# Changing a two-helix minibinder against GrpE

A methionine sits amid the largely nonpolar helical surface examined here on GrpE, a protein from Clostridia. All structures and effects were computed, with none measured by experiment.

Target sequence: MKEYKERGDKMAENEKNENVEETKEVKEKNELQQKQQELDDLTDRYKRILAEFENHKKRSQKEREGLYNSILGDVVEVMLPILDNLENAAKVQTEDENYKKGIELVLKQFQDVLKSKGVEEIKTVGETFDPELHEAVSSVQDDTKGEKEIVQEYRKGYKLGHKVIRHSMVVVAN

Starting binder: MSEEERYLERIARELDEVLELIERALERIFREARGAEDREEDEEILREAYDEFEELLRRFRRLLKIIKRIVERKRRRR

That methionine, target Met79, met both helices of the 78-residue binder. Each mutant was built from, and compared with, the best design so far, called the incumbent.

## L26A/A33R/F60Y

In the binder's first helix, Leu26 grazed target Ile71 and Ala33 had no stable contact; in the second, Phe60 lay against target Met79, Phe110 and Val113. Predicted binding went down sharply, and no reliable complex emerged. A hydroxyl may have suited the nonpolar patch under position 60 poorly, but the changes could not be separated.

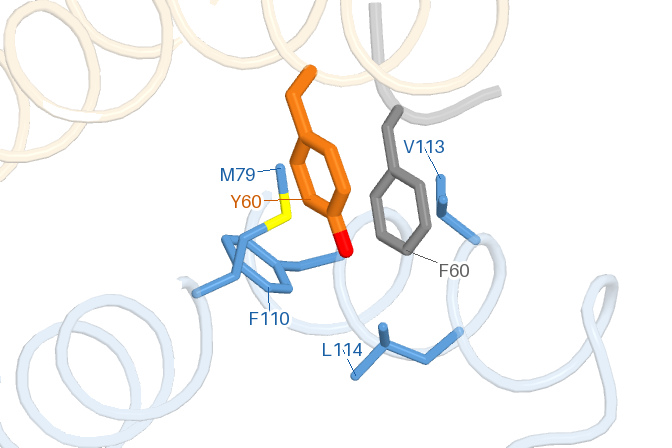
F60Y beside target Met79, Phe110 and Val113, with the old side chain gray, the new one orange and target residues blue. Dashes in these pictures mark polar contacts in a single prediction; the text counts only contacts that most of the models share.

## E32Y

Binder Glu32, in the first helix, made no lasting target contact. With E32Y, binding was expected to fall far below the incumbent's. The mutant could not be placed with confidence, a result the contacts did not explain.

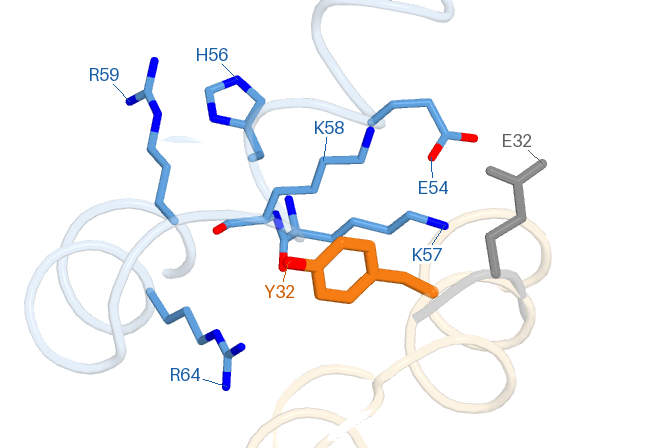
E32Y laid onto the earlier pose, near target Glu54, Lys57 and Arg64.

## L63E

Binder Leu63, in the second helix, rested against target Gln109 and Phe110. L63E severely undermined the modelled interaction, leaving no dependable pose. Burying a carboxylate beside an aromatic ring probably cost hydration without supplying a partner charge.

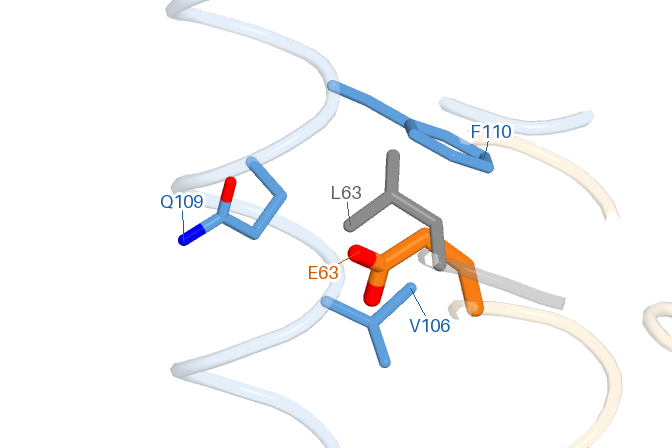
L63E with target Val106, Gln109 and Phe110.

## L26Y

Binder Leu26 only brushed target Ile71. For L26Y, predicted binding dropped steeply, and the binder's placement became uncertain. The larger ring may have crowded its surroundings, although so faint a contact offered little evidence.

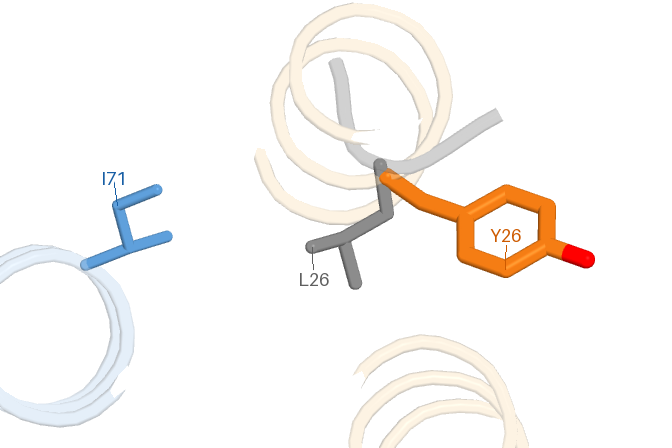
L26Y with target Ile71.

## L21Y

Binder Leu21, in the first helix, had no regular partner on the target. Once it became tyrosine, binding was expected to increase, and this mutant became the incumbent. Tyr21 reached target Leu39, outside the main site, perhaps because its longer ring offered extra packing surface.

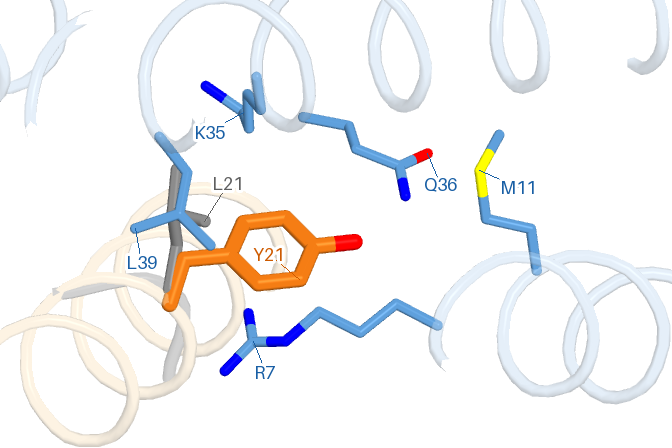
L21Y, with the old binder laid onto the new pose, near target Lys35, Gln36 and Leu39.

## L63M

Binder Leu63 touched target Gln109 and Phe110. The change to methionine weakened the predicted interaction, so the incumbent stood. Met63 kept those partners and added target Val106, while binder Phe53 lost target Val75. Methionine's flexibility may have carried a cost that this background did not repay.

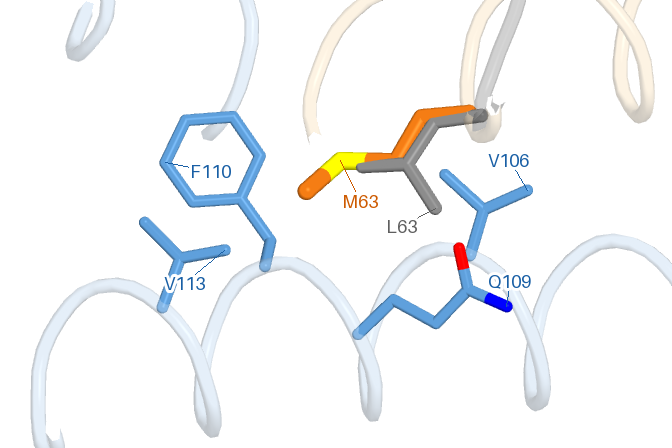
L63M with target Val106, Gln109, Phe110 and Val113.

## L8Q/A36I/F53Y

Binder Leu8 sat against target Tyr99 and Ile103, Ala36 skimmed target Glu54, and Phe53 covered target Tyr68, Ile71, Leu72 and Val75. Predicted binding went far down, with no trustworthy arrangement of the chains. Polar groups entering two nonpolar patches were a plausible cause, though no change was isolated.

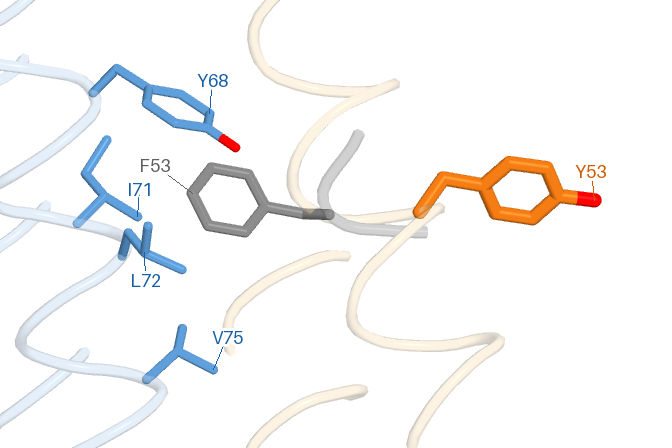
F53Y laid onto the earlier pose, with target Tyr68, Ile71, Leu72 and Val75.

## I70L

Binder Ile70, late in the second helix, contacted target Tyr99 and Gly102. With I70L, binding was expected to rise, and the change was carried forward. Leu70 retained only Gly102, but the pose shifted, bringing binder Glu3, Glu4 and Arg73 against target Val92, Thr94 and Asn98, respectively. Moving the side-chain branch away from the backbone may have let the helix settle better over the glycine.

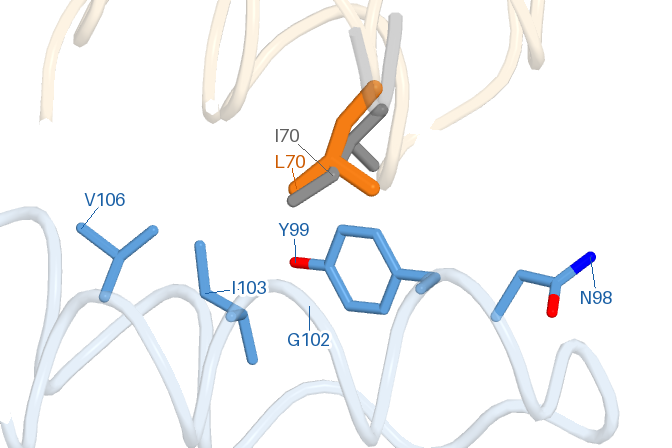
I70L with target Asn98, Tyr99 and Gly102.

## I11V

Binder Ile11, in the first helix, lay against target Asn85 and Leu86. Shortening it to valine greatly undermined the computed interaction. Val11 kept both partners, but the pose moved, separating binder Ile22 from target Met79 and binder Arg73 from target Asn98. The missing carbon may have helped set the spacing between the helices.

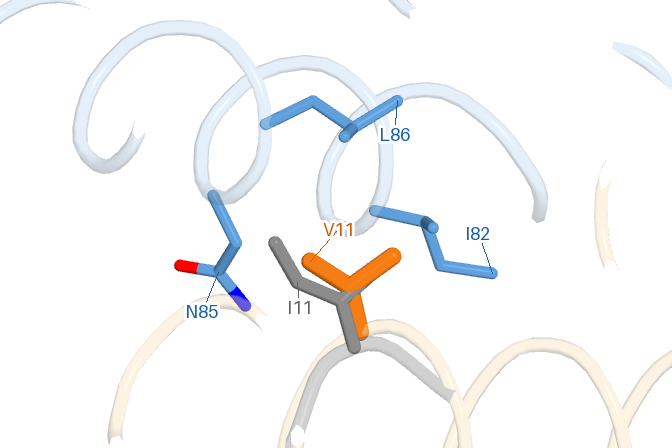
I11V, with the old binder laid onto the new pose, beside target Ile82, Asn85 and Leu86.

## E4D/L8I/I66P

Binder Glu4 hydrogen-bonded to target Thr94 and touched Tyr99; binder Leu8 met target Tyr99 and Ile103, and Ile66 met target Val106. Predicted binding went down heavily. Asp4 had no persistent contact, Ile8 kept only Tyr99, and Pro66 still touched Val106. Shorter reach and a helix-distorting proline could each have contributed.

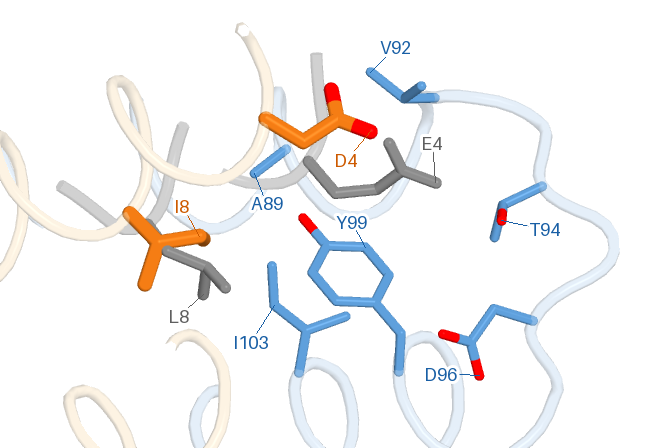
E4D and L8I with target Thr94, Asp96, Tyr99 and Ile103.

## F53K/R59L/L70N

In the second helix, Phe53 covered target Tyr68, Ile71 and Leu72, Arg59 touched target Val113 and hydrogen-bonded to Ser116, and Leu70 met target Gly102. Binding of this mutant was expected to decrease. Lys53 disengaged, Leu59 kept only Val113, and Asn70 hydrogen-bonded to the backbone of target Asn98. The new bond apparently could not offset the combined losses.

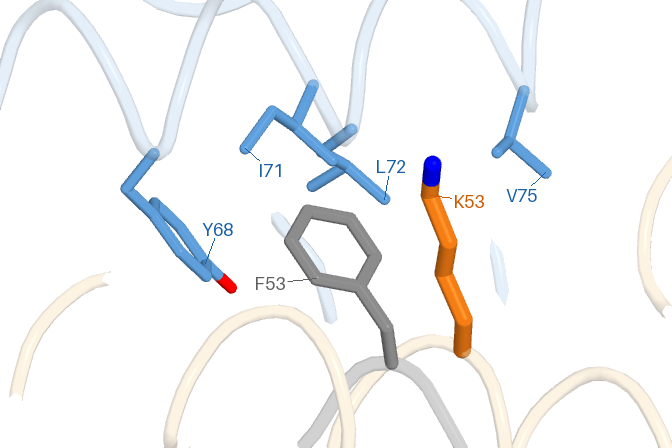
F53K with target Tyr68, Ile71, Leu72 and Val75.

## L56A

Binder Leu56, in the second helix, leaned on target Lys117. L56A badly weakened the modelled interaction. Ala56 scarcely reached target Val113 and Lys117, and binder Arg59 lost its hydrogen bond to target Ser116. Leucine had probably filled space beside the lysine's hydrocarbon stem that a methyl group could not.

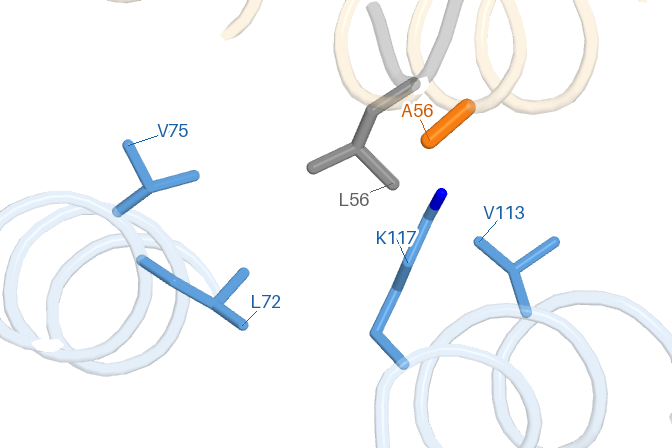
L56A with target Leu72, Val75, Val113 and Lys117.

## E14Q

Binder Glu14, in the first helix, hydrogen-bonded to target Asn85. Predicted binding went up with E14Q, making this the incumbent. Gln14 kept the bond and also touched target Ile82; a neutral amide was probably easier to place beside that nonpolar residue. Binder Tyr21 gained target Asp74 and Val75, while Leu19 and Ile22 lost target Met79.

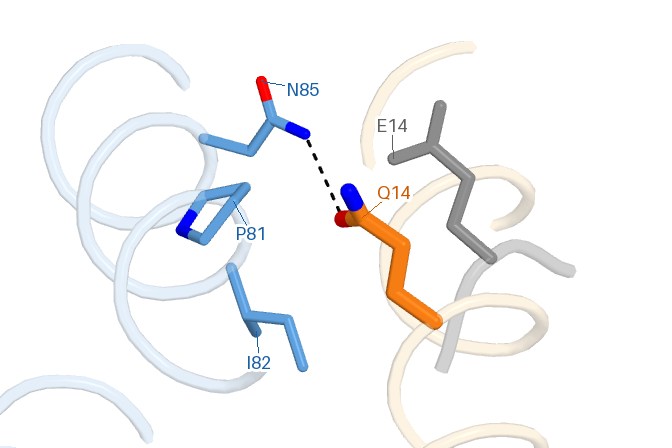
E14Q with target Pro81, Ile82 and Asn85.

## L15M/A25K/L63M

Binder Leu15 contacted target Ile82, Ala25 grazed target Ile71, and Leu63 met target Val106, Gln109 and Phe110. With these changes, binding was expected to exceed the incumbent's, and all three were kept. Met15 stayed on Ile82, Lys25 brushed target Asp74, and Met63 added target Val113. Binder Leu19 and Ile22 regained target Met79, although Tyr21 lost its recent contacts. Since L63M alone had fared worse earlier, the gain may have depended on its companions or the altered background.

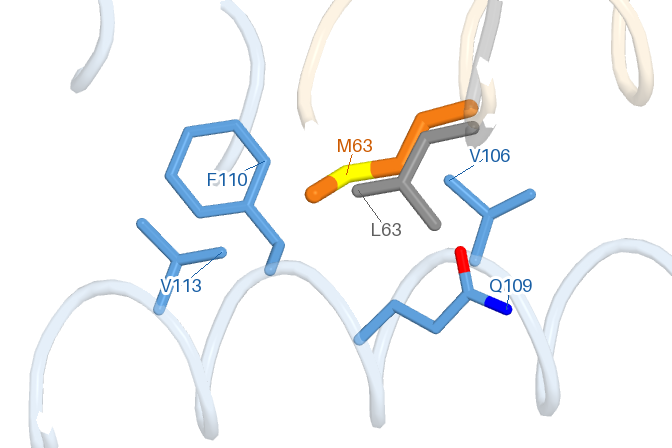
L63M with target Val106, Gln109, Phe110 and Val113.

## E4D/K25F/F53W

Binder Glu4 touched target Val92, Thr94 and Tyr99, hydrogen-bonding to Thr94. Binder Lys25 skimmed target Asp74, and Phe53 covered target Tyr68, Ile71 and Leu72. Together the changes undermined the predicted interaction. Asp4 kept the hydrogen bond but lost Val92 and sat near target Asp96, where like charges may have repelled. Phe25 reached target Tyr46 and Val75, and Trp53 traded Tyr68 for Val75. No single change could be blamed.

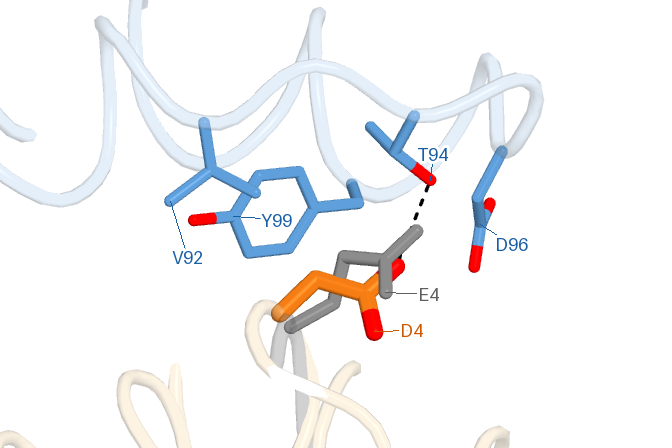
E4D, with the old binder laid onto the new pose, beside target Val92, Thr94, Asp96 and Tyr99.

## Y7R/Q14L/F53Y

Binder Tyr7 lay across target Asn88, Ala89 and Val92; Gln14 touched target Ile82 and hydrogen-bonded to Asn85; Phe53 covered target Tyr68, Ile71 and Leu72. Predicted binding went down. In a shifted pose, Arg7 lost Asn88 and Leu14 lost the hydrogen bond. Tyr53 bonded to the backbone of Ile71 and gained target Val75, but left Tyr68 and Leu72. The scattered losses seemingly outweighed the gains.

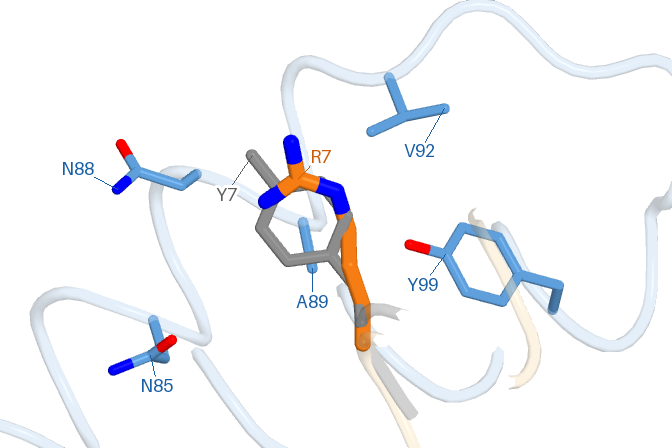
Y7R with target Asn88, Ala89 and Val92.

## L26I/R59V/R73L

Binder Leu26 lightly touched target Ile71 and Val75, Arg59 met target Val113 and hydrogen-bonded to Ser116, and Arg73 rested on target Asn98. Binding was expected to decrease relative to the incumbent. Ile26 drew clear of the target, Val59 kept only Val113, and Leu73 stayed on Asn98. The lost Ser116 bond may have mattered, as may a broken salt bridge between binder Asp42 and target Arg64.

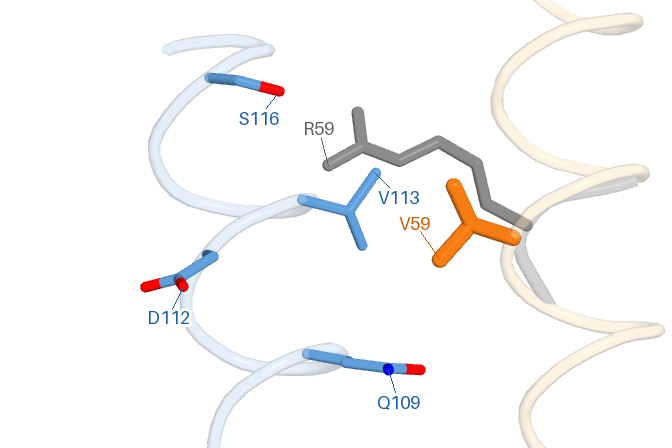
R59V with target Gln109, Asp112, Val113 and Ser116.

## The binder and its target

The best design carried E14Q/L15M/L21Y/A25K/L63M/I70L. It had a confidently modelled interface and far better predicted binding than the start.

Final binder: MSEEERYLERIARQMDEVLEYIERKLERIFREARGAEDREEDEEILREAYDEFEELLRRFRRMLKIIKRLVERKRRRR

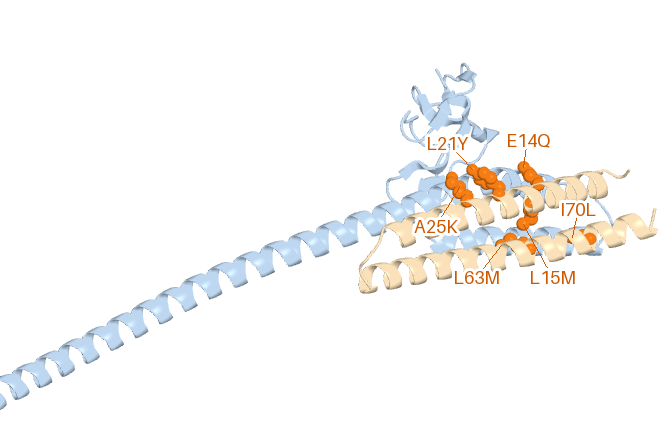
The whole final complex, with the target pale blue, the binder pale orange and side chains that differ from the start as orange spheres.

The predictions favored a nonpolar core of well-fitted side chains. Binder Ile11 covered target Leu86, while Met15, Val18, Leu19 and Ile22 lined the target stretch from Val75 to Ile82. Phenylalanines at binder positions 53 and 60 covered the patches around target Leu72 and Phe110, although their replacements were tried only in combinations. Leucine was preferred at positions 56 and 70, and position 63 suited leucine or, in the right company, methionine. Tyrosine helped at position 21, though its contacts varied.

At the rim, the models favored a neutral amide at binder position 14 for target Asn85, and retained Glu4 for target Thr94, Arg59 for target Ser116, and salt bridges to target Arg64 and Asp96. They argued against a negative charge at binder position 63, smaller side chains at 11 or 56, and tyrosine at 26 or 32.